Designing a minibinder against a RelE/StbE family toxin

The binder covers a surface formed by the target's N-terminal strand and the helices beside it, where nonpolar side chains lie among lysines and other polar residues. The target is a bacterial mRNA interferase toxin of the RelE/StbE family, from a type II toxin-antitoxin system.

Target sequence: MLKLSYTSQFKRDYKRYEHNKTVVDALQEALNKLITEIPLPAKYKDHQLKGNLNNCRECHLTPDVLLLYRIQDEVLILVRIGTHSNLFN

Starting binder, 91 residues: MEEVEELLDDLLIFPEIYGYFASKAKGDEEVARIAEALVDNLYDFVKEEGYSKEVFEEAAEELLEEVKDRSPFFVGFVRTVSAKVLERLSQ

Computed backbone of the complex, before any changes:
Amino acid sequence: MLKLSYTSQFKRDYKRYEHNKTVVDALQEALNKLITEIPLPAKYKDHQLKGNLNNCRECHLTPDVLLLYRIQDEVLILVRIGTHSNLFN
Amino acid sequence: MEEVEELLDDLLIFPEIYGYFASKAKGDEEVARIAEALVDNLYDFVKEEGYSKEVFEEAAEELLEEVKDRSPFFVGFVRTVSAKVLERLSQ
Repeated sequence: MLKLSYTSQFKRDYKRYEHNKTVVDALQEALNKLITEIPLPAKYKDHQLKGNLNNCRECHLTPDVLLLYRIQDEVLILVRIGTHSNLFN
Repeated sequence: MEEVEELLDDLLIFPEIYGYFASKAKGDEEVARIAEALVDNLYDFVKEEGYSKEVFEEAAEELLEEVKDRSPFFVGFVRTVSAKVLERLSQ
């Protein structure tokens, strides 16, 4: 089981979604698999990001809400959560 | 902003995630392993961030009040973890 960590930006992002049951349920399912190193189901469209974020992965918690994360030194690091627009614009 | 409020935000995130894992566990041994992982993670976090035992104790009391209406399993999980972290901080 990986150790869980998150960035300050993730903590701020998460407050936007903490009362959204659909997003929270998807996040919890995704984290359960990631922390135990089980591959995410195809519906999450999990993939590595390119460019200066190539140490990060992205998955779709819902059609609109993304989780950005990385795994480093046995730590699962939650980097950001939000819409594509919020994260990349 | 008070240290207690800042720590409480973190105490709401970690137990929510680990408590979900524990609710899906296959038996008491796996639940205990998940609880111990959270105890280790929270202890390290508190030490790394420099929170005092007194700040942690107050934030944990507020956390228990915040989650008092959740399932008995979740409340018990949070109470057990909080007590174990406090115990380690007291050593």

Every structure and outcome here comes from computation rather than measurement. Each step mutates the best design so far, called the parent.

1. Problem: Compared with the parent, does the D10N, E16K version have improved predicted binding? Solution: No, it declines sharply. In the parent, binder D10 hydrogen-bonds to target Y6 and forms a salt bridge with target K11, while binder E16 only grazes the surface. The variant cannot be placed reliably. Losing negative charge beside a lysine is a plausible cause, though E16K may contribute.

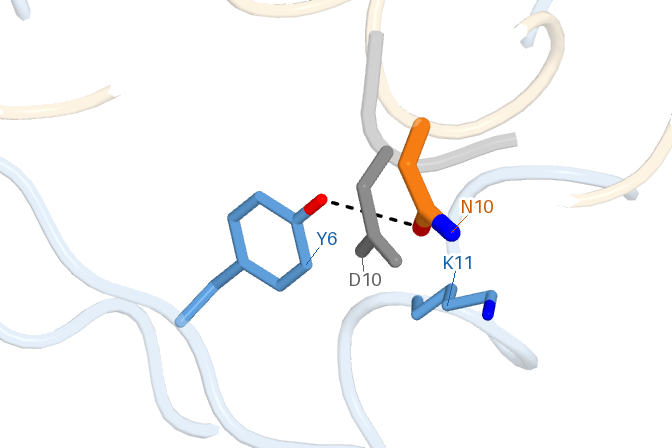
D10N beside target Y6 and K11, with the old side chain gray, the new one orange and target residues blue. In every panel, a dashed line is a polar contact in that particular model; some don't hold up in repeat predictions, and the text doesn't count them.

2. Problem: Before D9Q and F21V go on the order sheet, are they predicted to hurt binding? Solution: No, they are essentially neutral, and the parent stays. Binder Q9 touches target K15 without the former salt bridge. The smaller V21 keeps target N32 but loses L31 and I35. New contacts, including binder Y18 against target M1 and I35, may compensate.

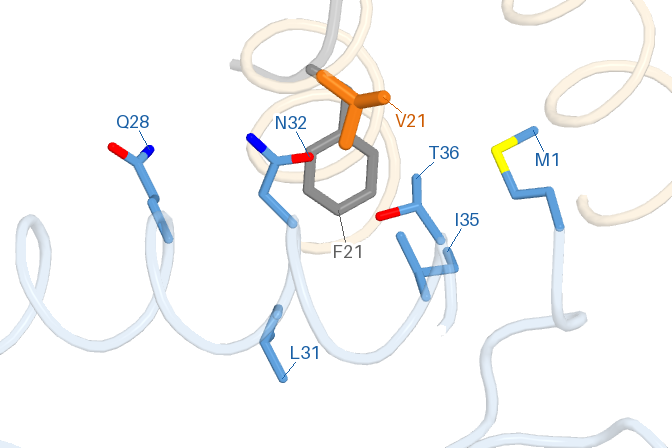
F21V near target L31, N32 and I35.

3. Problem: Would D10N, Y18W and N41R hurt the binder's modelled grip? Solution: Yes, they would weaken it greatly. The parent's Y18 rests against target L4, and its N41 hydrogen-bonds to that leucine's backbone. Bulkier replacements may fit poorly, but no trustworthy complex emerges, and D10N is again a suspect.

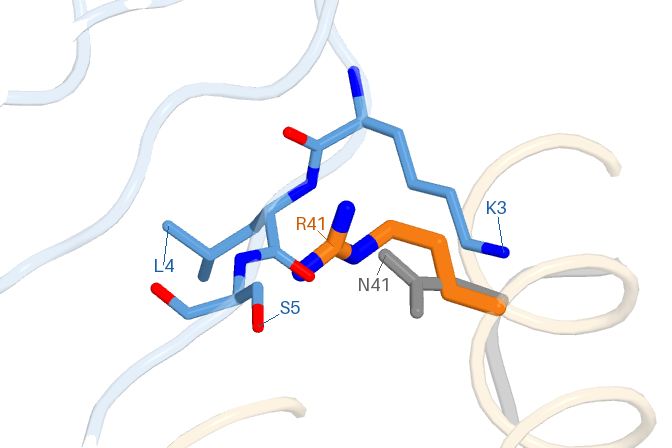
N41R, overlaid on the parent's pose, with target K3, L4 and S5.

4. Problem: Up, down or flat: predicted binding after E6W, Y18L and F21L? Solution: Far down. The parent's E6 has a backbone hydrogen bond with target K11, and its Y18 and F21 rings cover target L4, L31 and I35. Leucines may cover this nonpolar patch less well, though the variant's placement is too uncertain to tell.

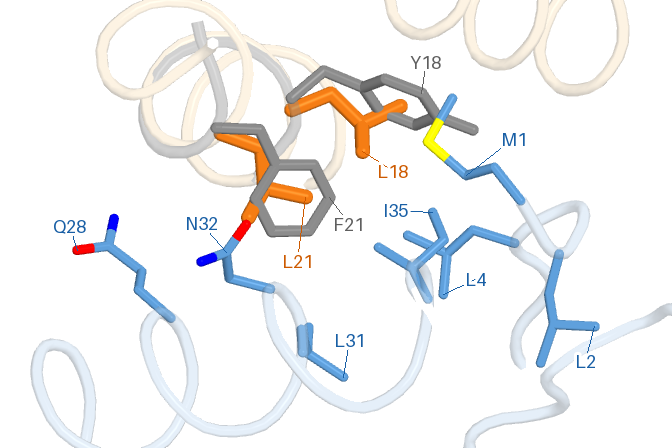
F21L and Y18L around target L4, L31 and I35.

5. Problem: Do D9E and N41E improve on the parent's computed binding? Solution: No, it falls steeply, with no dependable bound arrangement. D9E keeps the charge that pairs with target K15 but lengthens the side chain. N41E removes an amide that can donate a hydrogen bond to the target L4 backbone. Either could be responsible.

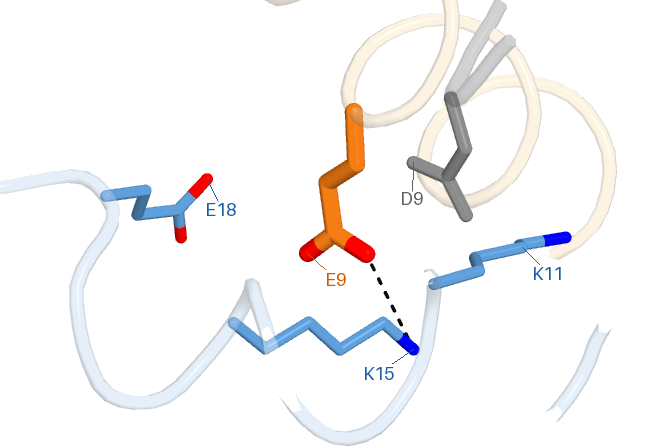
D9E with target K11, K15 and E18.

6. Problem: Before we order D9S and E16L, should we expect binding to suffer? Solution: No, the prediction is about level, so the parent stays. Binder S9 trades the salt bridge with target K15 for a hydrogen bond to K11. Where glutamate hardly made contact, binder L16 lies against target Y14 and V24 and has a backbone hydrogen bond with Q28. Gain and loss may cancel.

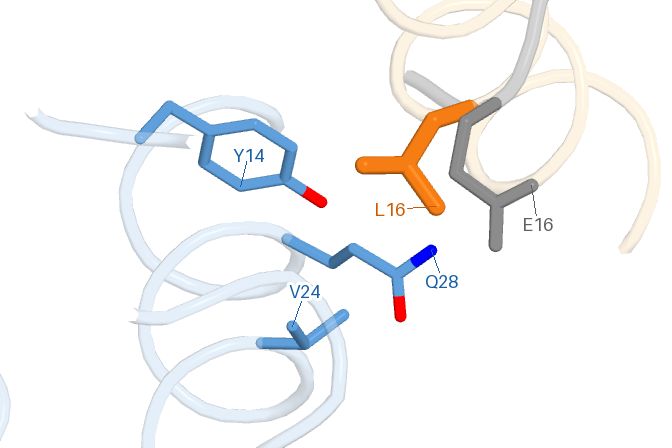
E16L beside target Y14, V24 and Q28.

7. Problem: Would D10E, Y20E and F21Y loosen the predicted grip? Solution: Yes, severely. The mutations lengthen the acid facing target Y6 and K11, replace a ring against target Q28 with a charge, and add a hydroxyl near target L31 and I35. Each could disturb the fit, but there is no credible docking to inspect.

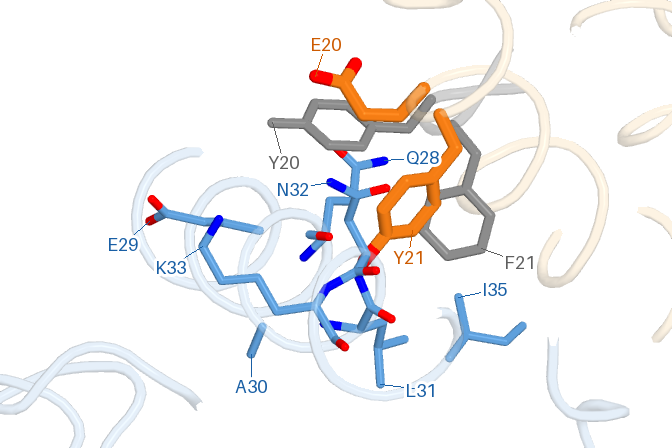
F21Y and Y20E, overlaid on the parent's pose, near target Q28, L31, N32 and I35.

8. Problem: Up, down or flat: computed binding after Y20F, N41M and D44E? Solution: Down by a wide margin, with the binder's position unresolved. The parent's N41 and D44 hold the target strand at L4 and K3. Methionine lacks the amide, and glutamate may shift the salt bridge with target K3. Losing binder Y20's hydroxyl could also matter.

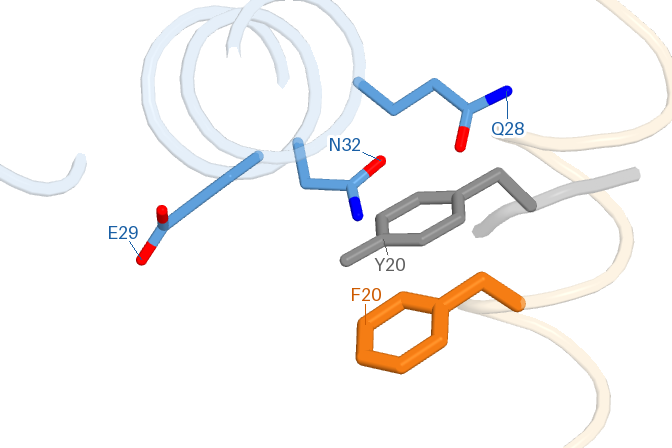
Y20F facing target Q28, E29 and N32.

9. Problem: Compared with the parent, does the E16L, R79E version have improved predicted binding? Solution: Yes, and it becomes the parent. Binder L16 settles against target Q28 with a backbone hydrogen bond, and binder Y20 gains target E29 and N32. Binder position 79, in helix 4, has no lasting target contact. Leucine's packing may be a benefit that D9S masked in step 6, or R79E may help indirectly.

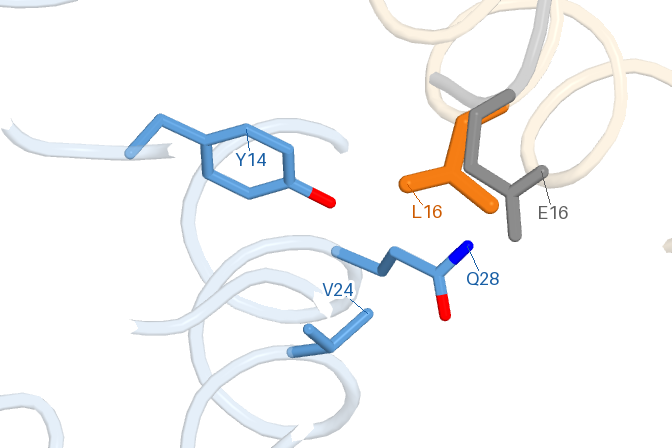
E16L with target Y14, V24 and Q28.

10. Problem: Before F21I and V75T are ordered, are they predicted to hurt binding? Solution: No, they help, and both carry forward. Binder I21 keeps target N32 and I35 while giving up M1, and binder I17 gains target Q28. A branched nonpolar side chain seems sufficient here, but its effect cannot be separated from that of V75T, which makes no stable target contact.

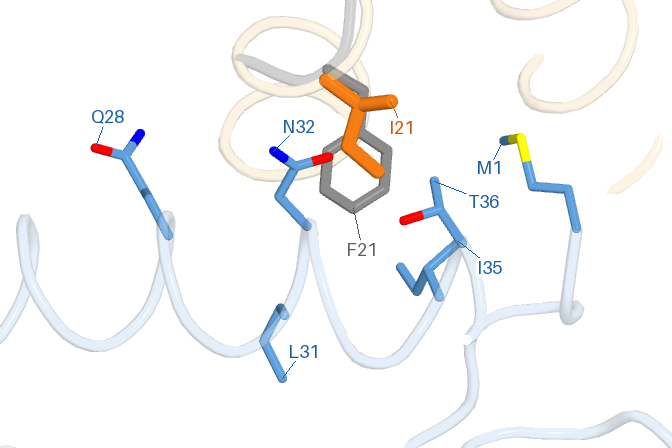
F21I near target M1, N32 and I35.

11. Problem: Would D10E and Y20F hurt the modelled grip? Solution: Yes, greatly, leaving no convincing complex. Glutamate keeps binder D10's charge, but its extra length may spoil the bonds to target Y6 and K11. Y20F removes a hydroxyl near polar target Q28, E29 and N32. Neither effect is isolated.

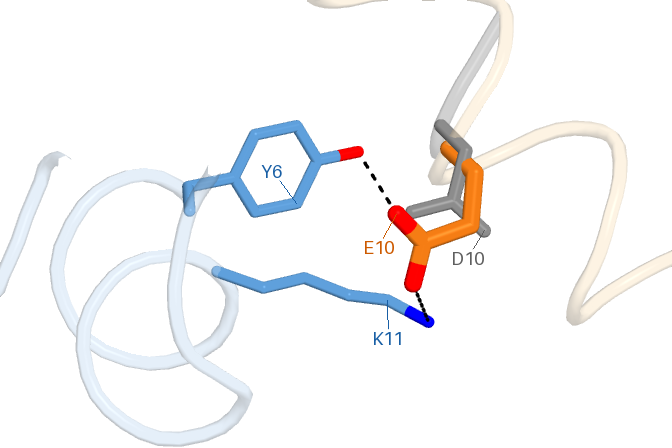
D10E beside target Y6 and K11.

12. Problem: Up, down or flat: predicted binding after L16H and N41T? Solution: Far down. Binder H16 loses target V24 and merely brushes Q28, without the backbone hydrogen bond. Binder T41 only skims target K3 and L4, also losing its hydrogen bond. The interface appears to loosen at both helix and strand.

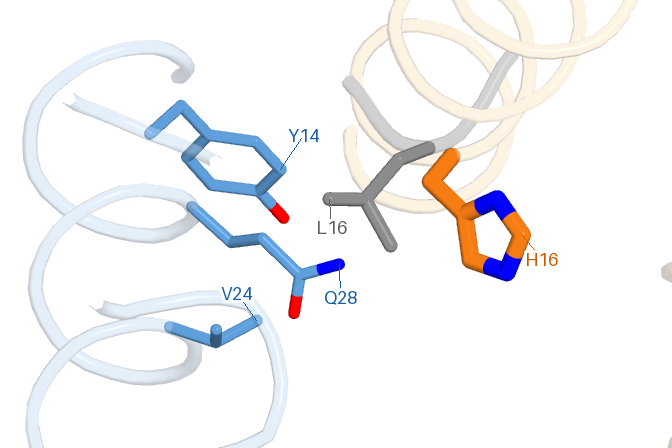
L16H near target Y14, V24 and Q28.

13. Problem: Do Y20I and N41D improve on the parent's computed binding? Solution: No, it drops sharply, and the binder cannot be located with confidence. Y20I removes the ring lying across target Q28, E29 and N32. Aspartate matches binder N41's size but cannot donate a side-chain hydrogen bond to target L4. Both losses may count.

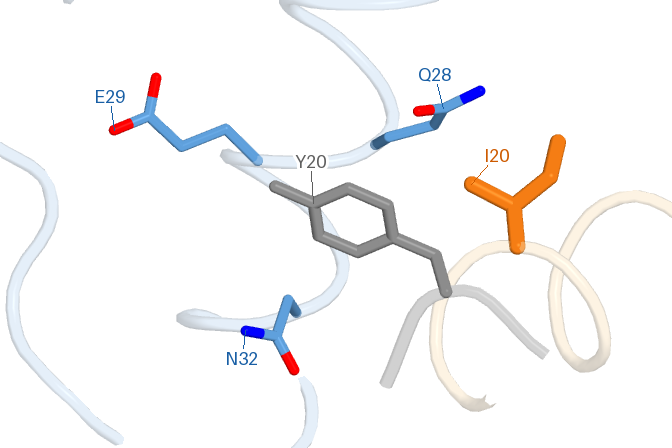
Y20I facing target Q28, E29 and N32.

14. Problem: Before we order E6D, V67I and F74Y, should we expect binding to suffer? Solution: No, predicted binding improves greatly, making this the parent. Binder D6 keeps the backbone hydrogen bond with target K11, and binder D9 loses some packing against target K15. Binder positions 67 and 74, in helices 3 and 4, have no persistent target contact before or after. The contacts do not explain the gain.

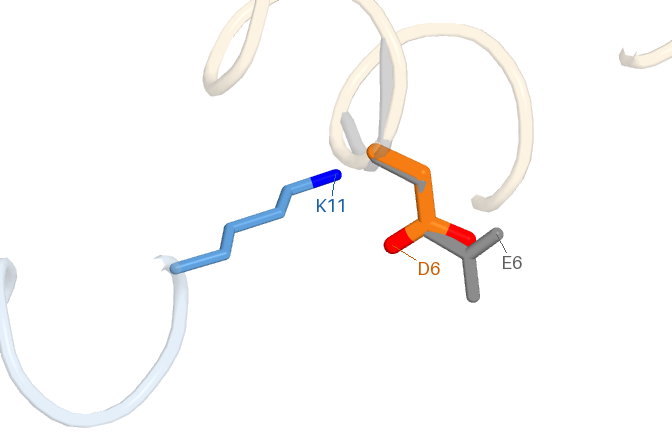
E6D beside target K11.

15. Problem: Would I13W and I21Q weaken the predicted grip? Solution: Yes, greatly. Binder W13 reaches beyond target Y6 and Y14 to F10, L27 and L31, while binder Q21 hydrogen-bonds to target N32 but leaves I35. Binder D6 and L16 lose their backbone hydrogen bonds. The large ring may displace helix 1, or the polar glutamine may cost useful packing.

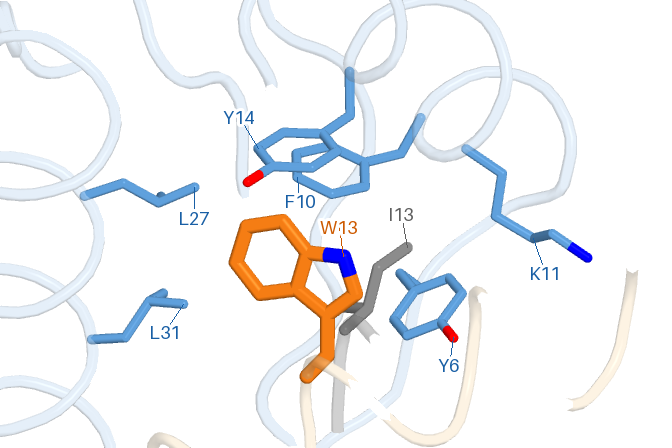
I13W among target Y6, F10, Y14, L27 and L31.

16. Problem: Up, down or flat: computed binding after R33K and L86A? Solution: Down. Neither binder position, in helices 2 and 4, steadily touches the target in either version, so contacts offer no explanation. Trimming leucine to alanine might loosen the binder's own fold.

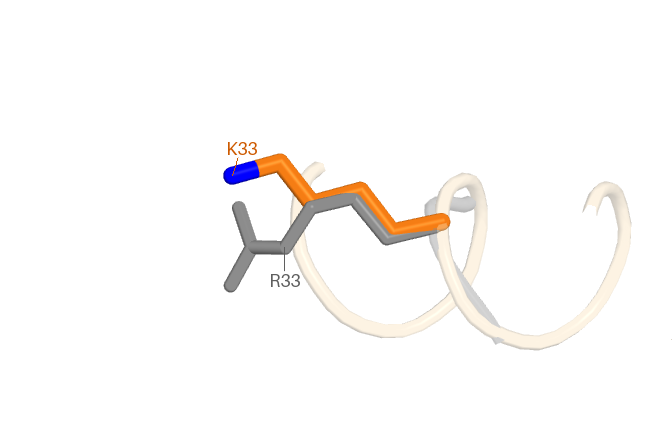
R33K, with no target residue near enough to draw.

The best design comes from step 14 and is predicted to bind far better than the start, with a confidently modelled interface. It carries E6D, E16L, F21I, V67I, F74Y, V75T and R79E.

Final sequence: MEEVEDLLDDLLIFPLIYGYIASKAKGDEEVARIAEALVDNLYDFVKEEGYSKEVFEEAAEELLEEIKDRSPFYTGFVETVSAKVLERLSQ

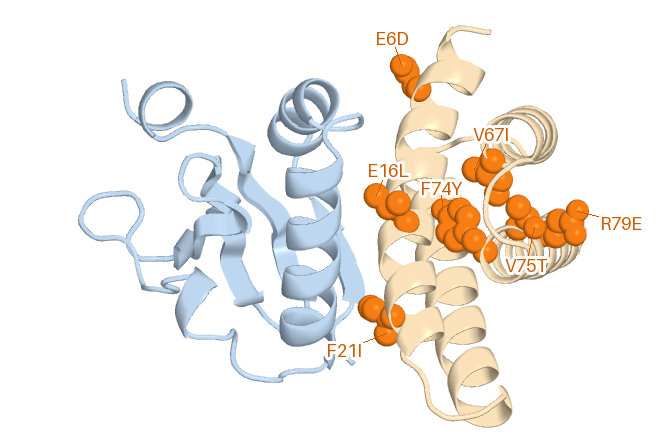
The final complex, with the target pale blue, the binder pale orange and side chains that differ from the start as orange spheres.

For this target, the predictions favor a nonpolar face on binder helix 1. Its I13, F14, I17 and Y18 cover target L4, Y6, Y14 and L31. Leucine at binder position 16 meets target V24 and Q28, tyrosine at 20 spans target Q28, E29 and N32, and isoleucine at 21 reaches target I35.

Around that face, they favor short polar side chains: binder D9 for target K15, D10 for target Y6 and K11, N41 for the target L4 backbone, and D44 for target K3. Binder position 9 tolerates some change, but every variant replacing D10 or N41 fares far worse, although always alongside other mutations. The predictions therefore favor keeping those two and, more tentatively, avoiding great bulk at 13, polar side chains at 16 and 21, and replacement of the tyrosines at 18 and 20.